A proline in a loop, flanked by glycine and isoleucine, marks one end of the binding site on this target, a type I restriction modification DNA specificity domain-containing protein. The binder is a 65-residue minibinder with three helices. All structures and outcomes here are computed rather than measured, with the effect of each substitution inferred from a prediction of the complex.

Target sequence: MKFHRQAGVFVNQELKKVTNKKIKDFISGPIVLGKGVSPKDFDENGDYFYISMANIKNWQFESEDSKLVFKEYSDKNQSKTVSKNDILIARSGEGTIGKVALVDDEDLRGIFADFTMRIRLKNYNSIFAYYYFRTEYFQYLVEVNKKGLGNNTNIFPSQIQEFPMIDISLEDQQKIVDEIKAELDKQEEINKKIQTERNEIDEIIEKAIKKRKKNK

Starting binder: SDRDRDRDRYLQDQLNEEDRSGEYYAQEYREAHGGEEAAQAYGARKAALRREARREDVEYLRRFR

That proline is Pro30, and the binder initially covers it with Tyr10, Tyr60, Leu61 and Phe64. Elsewhere, the binder's second and third helices meet target Asp114 and Phe115. Each variant is compared with the parent sequence, meaning the best design up to that point.

If Tyr25 to Phe is introduced into the second helix, predicted binding weakens sharply. The tyrosine hydrogen bonds to target Asp114 and rests against Phe115, whereas the variant cannot be placed reliably on the target. Only the hydroxyl has gone, which suggests that its bond to the carboxylate matters.

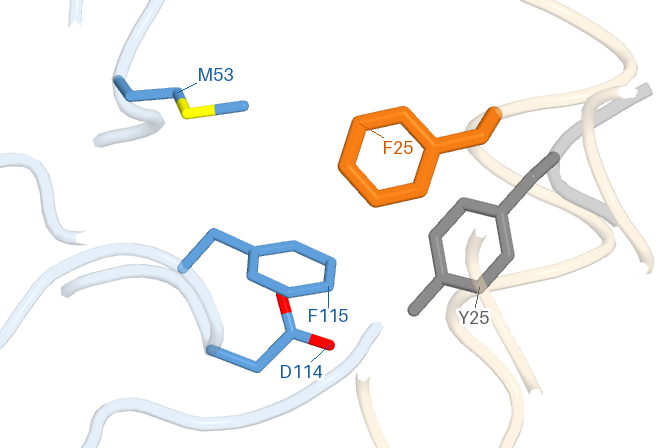
Tyr25 to Phe, with the old side chain in gray, the new one in orange, and target Met53, Asp114 and Phe115 in blue. In every panel, a dashed line is a polar contact in that particular model; the discussion ignores those that don't recur across predictions.

The Arg20 to Ser variant, in the loop after the first helix, is predicted to bind worse. Arginine lies along target Gly36 and Val37, hydrogen bonding to the Val37 backbone and to Ser38. Serine keeps the backbone bond and gains bonds to target Asp114, but gives up Ser38 and the Val37 packing. Binder Tyr10 also leaves target Pro30 and Val32, so the cost may extend beyond the loop. Arginine stays.

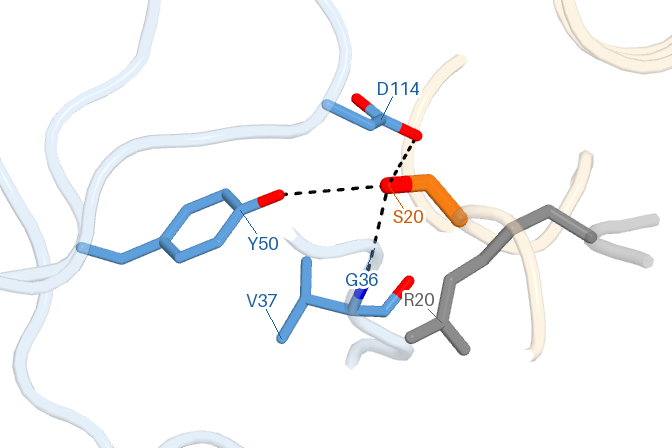
Arg20 to Ser, with the old binder laid onto the new pose, beside target Gly36, Val37, Tyr50 and Asp114.

Computed affinity following Tyr60 to Val, in the third helix, turns out far lower. The tyrosine sits among target Pro30, Ile31, Pro157, Ser158 and Gln161, hydrogen bonding to the Ile31 backbone and to Gln161. Valine has neither that reach nor a polar group, but no dependable complex emerges to show whether either loss is the cause.

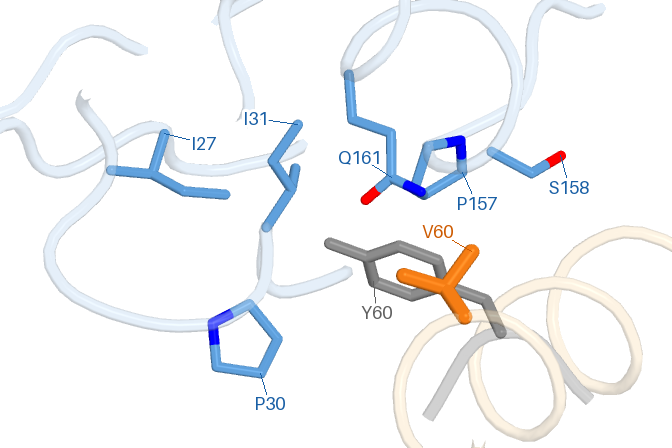
Tyr60 to Val among target Pro30, Ile31, Pro157, Ser158 and Gln161.

Phe64 to Ala, near the binder's C terminus, is strongly unfavorable in the prediction. The ring covers target Ile27, Gly29 and Pro30, and with only a methyl group left the binder has no convincing placement. Glycine leaves the backbone accessible, so this stretch probably suits a broad, flat side chain.

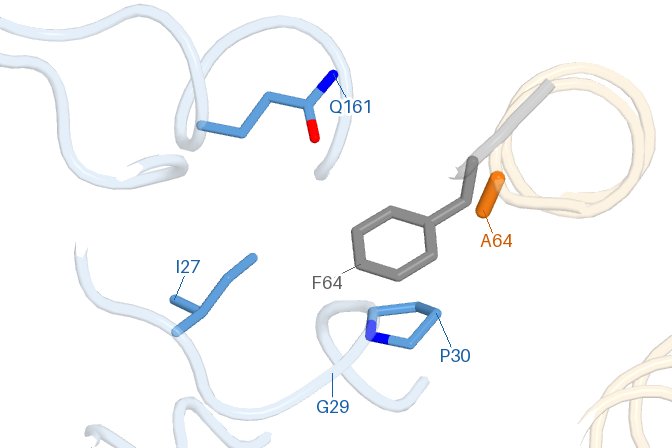
Phe64 to Ala beside target Ile27, Gly29 and Pro30.

If Arg50 to Asn is made in the third helix, predicted binding improves. Arginine forms a salt bridge with target Asp114; asparagine instead hydrogen bonds to both Asp114 and Arg91 and packs against Asp114 and Phe115. Binder Leu49 also gains contact with Phe115, although the first helix loses some packing. A compact, neutral amide plausibly suits a patch bearing both charges better than a long cation does. Asn50 enters the parent sequence.

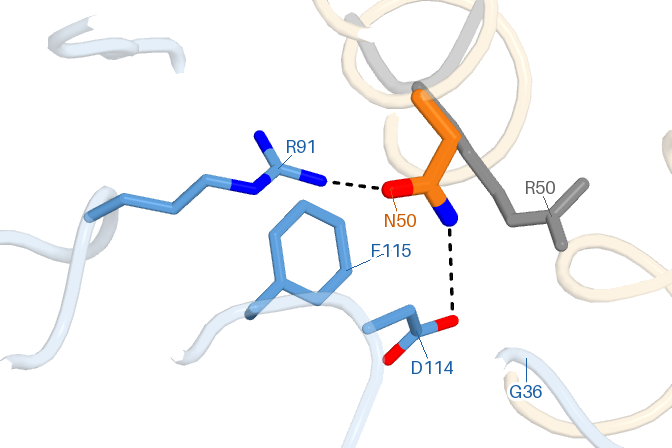
Arg50 to Asn with target Arg91, Asp114 and Phe115.

The Ala53 to Val variant is expected to bind far worse. Alanine, a turn further along the same helix, touches target Phe156, and the variant yields no trustworthy arrangement of the two chains. The likeliest reading is that a branched side chain does not fit, though valine's lower helix propensity could contribute.

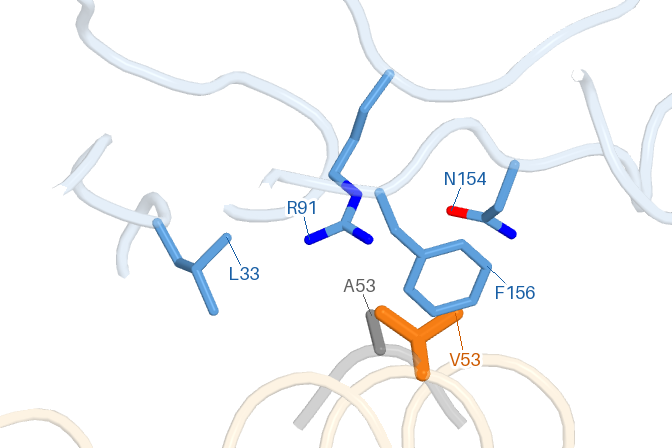
Ala53 to Val near target Leu33, Arg91, Asn154 and Phe156.

Modelled affinity after Tyr60 to Phe comes out much lower. In the parent sequence, the tyrosine still hydrogen bonds to the target's Ile31 backbone and Gln161; with phenylalanine, the binder's position becomes uncertain. A ring alone seems insufficient here, perhaps because it covers polar groups without offering them a partner.

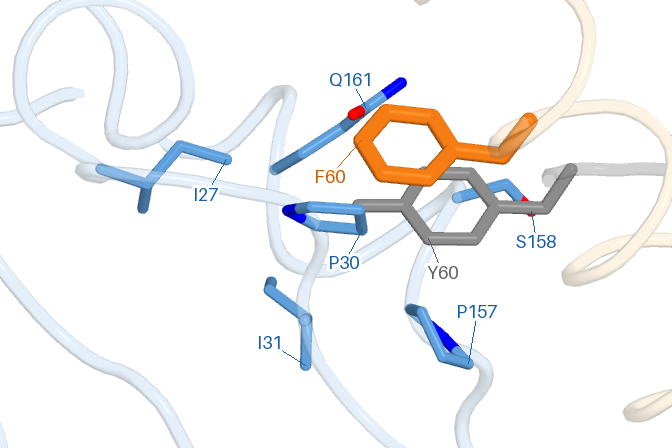
Tyr60 to Phe with target Pro30, Ile31, Pro157, Ser158 and Gln161.

Phe64 to Trp is computed to be favorable. The indole lies on the same target residues as the phenyl ring, Ile27, Gly29 and Pro30, and presumably covers them more fully. Binder Tyr10 also picks up packing against target Pro30 and Ser79 and a hydrogen bond to Arg118, so some of the benefit may be indirect. The parent sequence now carries Asn50 and Trp64.

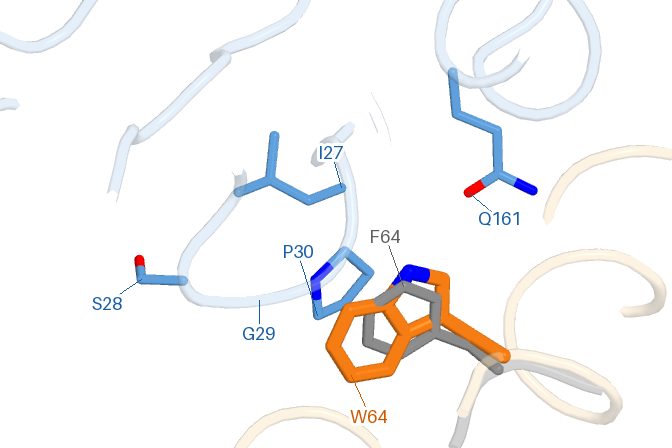
Phe64 to Trp against target Ile27, Ser28, Gly29 and Pro30.

If Tyr60 to Gln is introduced, predicted binding stays about the same. Glutamine keeps the contact with target Ser158 and the hydrogen bond to Gln161, while letting go of Pro30, Pro157 and the Ile31 backbone. Its polar tip may supply something that valine and phenylalanine lack. Those variants did not have Trp64, however, which could make this position more forgiving. Tyrosine is retained.

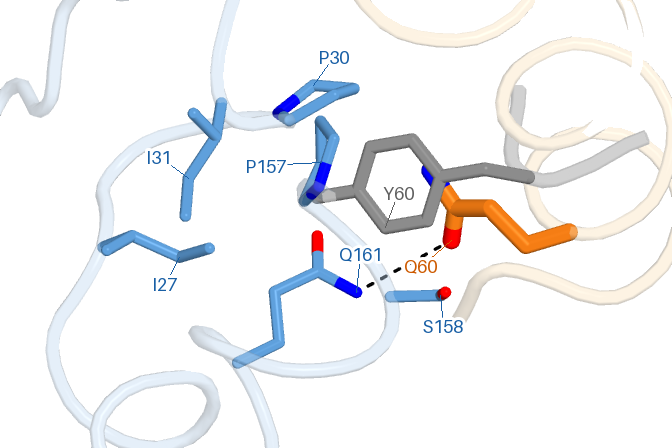
Tyr60 to Gln among target Pro30, Ile31, Pro157, Ser158 and Gln161.

The Asp2 to Glu variant binds about as well as the parent sequence in the model. Neither residue makes a lasting contact with the target from the start of the first helix, and the charge is conserved. The substitution is not kept.

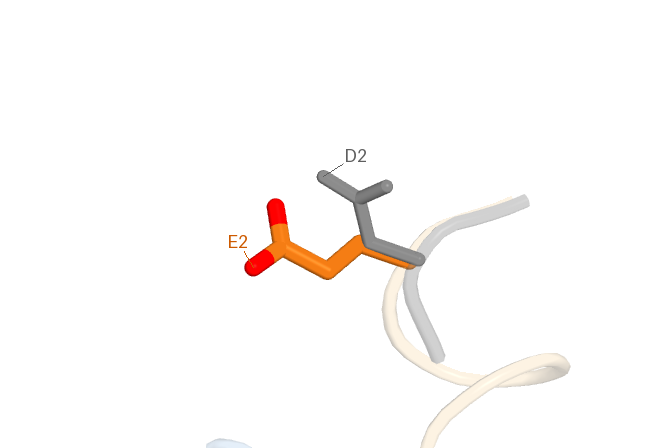
Asp2 to Glu, with no target residue close enough to be drawn.

Predicted affinity following Gln14 to Tyr, in the first helix, turns out lower. Glutamine only grazes target Leu33, whereas tyrosine packs against it. Meanwhile, binder Glu17 switches its salt bridge from target Lys35 to Lys80, and binder Tyr60 loses its bond to Gln161. These shifts may outweigh the added packing, though the contacts give no clear cause.

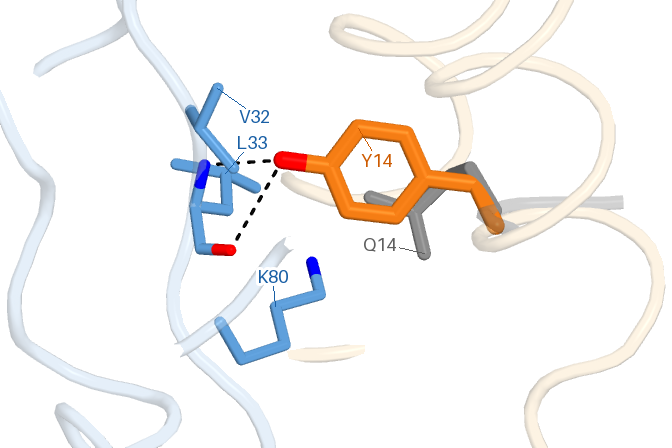
Gln14 to Tyr beside target Val32, Leu33 and Lys80.

Tyr24 to Val, in the second helix, has essentially no effect on computed binding. Tyrosine hydrogen bonds to the target's Val37 backbone and leans on Val37 and Pro39; valine keeps only Pro39. New hydrogen bonds from binder Arg3 to the target's Ile27 backbone and from binder Trp64 to Gln161 may compensate. The parent sequence keeps Tyr24.

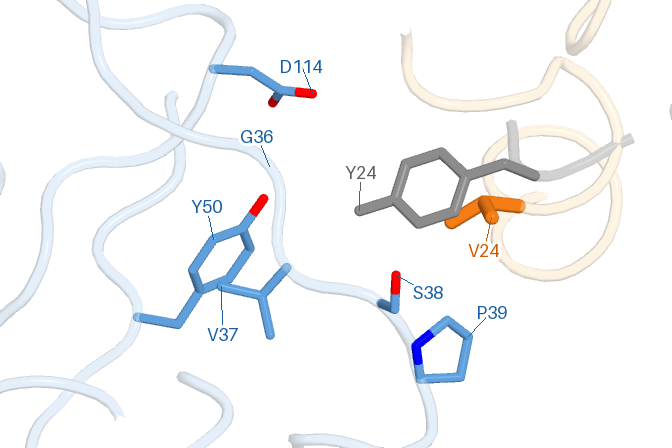
Tyr24 to Val alongside target Val37, Ser38 and Pro39.

If Glu56 to Arg is put into the third helix, binding is expected to remain much as it is. Both side chains lie against target Phe156, although binder Glu52 loses a hydrogen bond to Asn154 in the variant. Tolerance of the charge reversal suggests that the aliphatic stem does the work here. Glutamate stays.

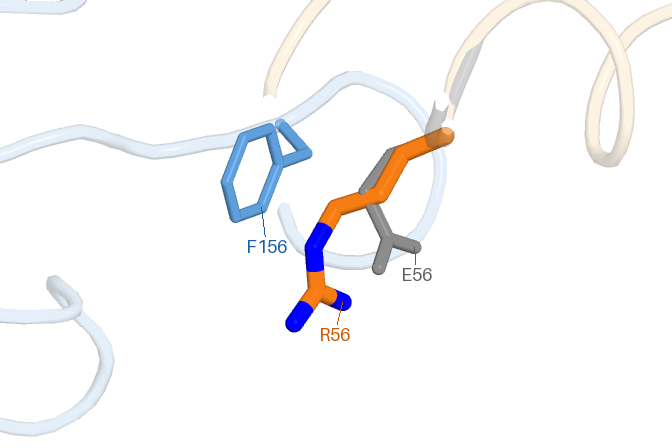
Glu56 to Arg next to target Phe156.

For the neighboring Asp57 to Phe variant, the prediction is roughly unchanged binding. Aspartate touches target Leu33, and the ring extends that contact to Val32, while binder Gln14 gains a hydrogen bond to target Lys80. The extra hydrophobic contact brings no evident benefit, and the substitution is set aside.

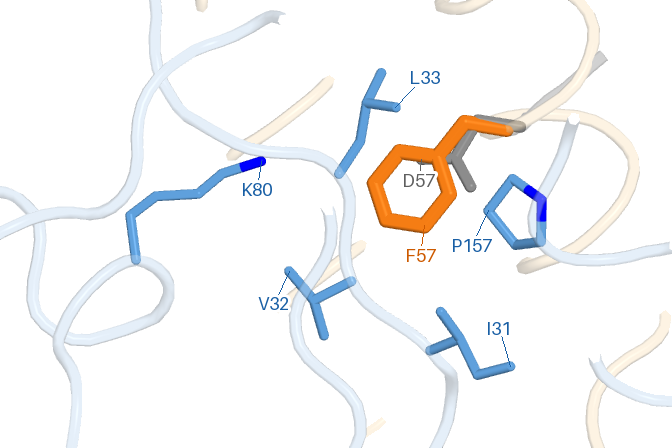
Asp57 to Phe near target Val32, Leu33 and Lys80.

Modelled affinity following Tyr60 to Gly is lower. Glycine merely brushes target Ser158, giving up the tyrosine's packing and hydrogen bonds, and binder Tyr10 loses its hold on target Pro30, Ser79 and Arg118. Since glutamine is tolerated in this same parent sequence, a side chain with reach and a polar end appears useful. Glycine may also loosen the helix.

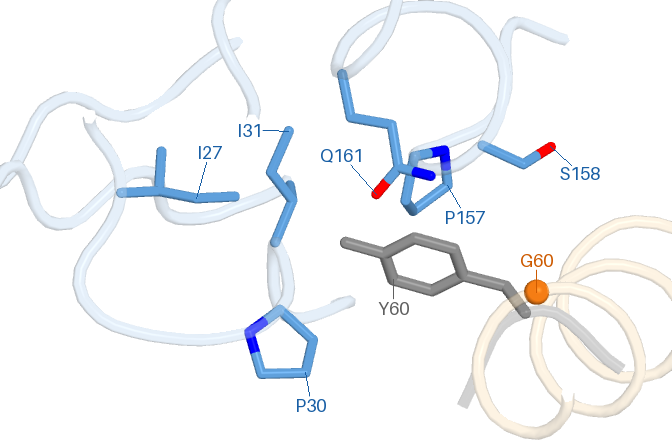
Tyr60 to Gly with target Pro30, Ile31, Pro157, Ser158 and Gln161.

Tyr25 to Ile is unfavorable for predicted binding. Isoleucine loses the hydrogen bond to target Asp114 and scarcely reaches Phe115. Binder Tyr10 and Asp13 also lose their respective bonds to target Arg118 and Ser79. Together with the phenylalanine variant, this points to a need for a hydroxyl held within reach of Asp114.

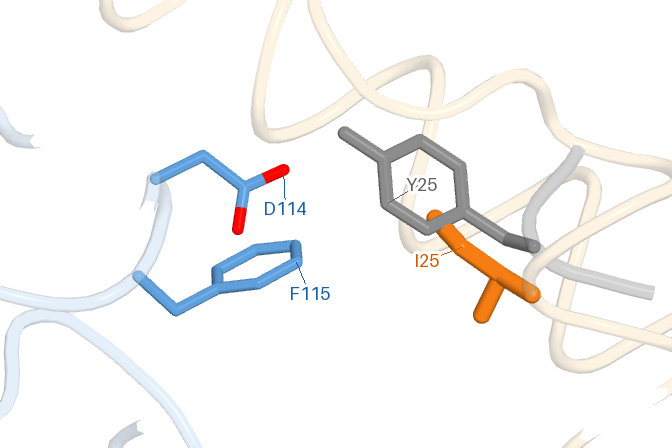
Tyr25 to Ile beside target Asp114 and Phe115.

If Asp6 to Leu is introduced into the first helix, predicted binding improves. Aspartate has no persistent partner on the target, whereas leucine settles against Pro30, whose nonpolar ring is a natural match for it. Elsewhere, binder Glu17 gains packing with target Lys35 and binder Arg45 bonds to the Asn151 backbone, while binder Asn50 and Tyr60 lose their respective bonds to Arg91 and Gln161. Fuller burial of the proline is the simplest inference, and Leu6 is carried forward.

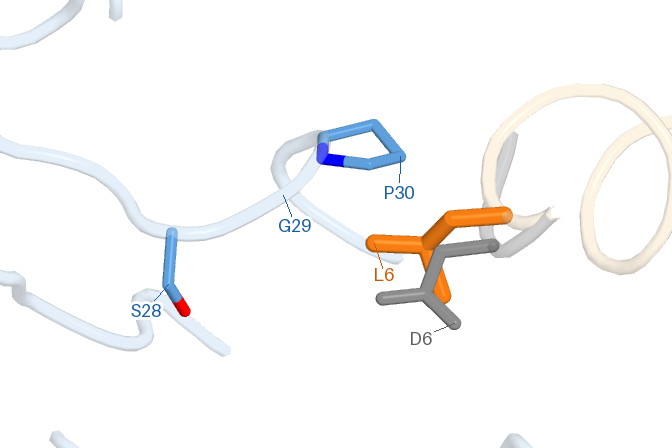
Asp6 to Leu beside target Ser28, Gly29 and Pro30.

The best design overall combines Arg50 to Asn, Phe64 to Trp and Asp6 to Leu. It is predicted to bind far better than the starting binder, and its interface is modelled with confidence.

Final binder: SDRDRLRDRYLQDQLNEEDRSGEYYAQEYREAHGGEEAAQAYGARKAALNREARREDVEYLRRWR

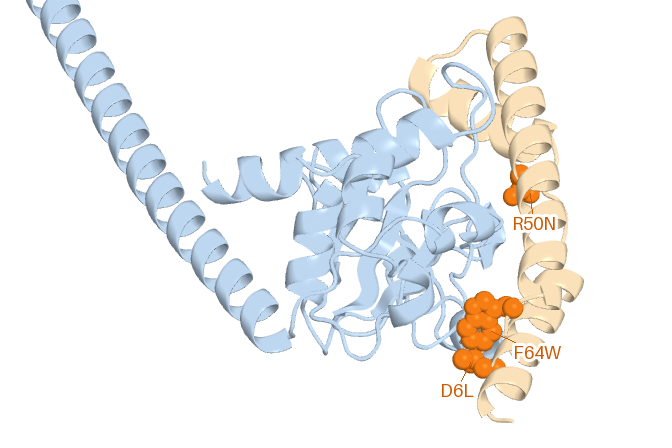
The whole final complex, with the target in pale blue, the binder in pale orange, and the substituted side chains Leu6, Asn50 and Trp64 as orange spheres.

The predictions favor a binder that surrounds target Pro30 with nonpolar surface: leucine at position 6 and a large aromatic, preferably tryptophan, at 64, alongside binder Tyr10 and Leu61, which are untested. At binder position 60 they favor a long side chain with a polar end, either tyrosine or, at least with Trp64 present, glutamine. Against target Asp114 and Phe115, they favor neutral side chains that both pack and hydrogen bond, namely tyrosine at 25 and asparagine at 50. Alanine is preferred to valine at 53, facing target Phe156, and arginine to serine at 20, along target Gly36 to Ser38.

Binder positions 2, 24, 56 and 57 each accept the substitution tried with no predicted gain. The changes to avoid, on this computed evidence, are removing the hydroxyl at 25, putting a purely hydrophobic residue or glycine at 60, stripping the ring from 64, adding bulk at 53 and placing tyrosine at 14.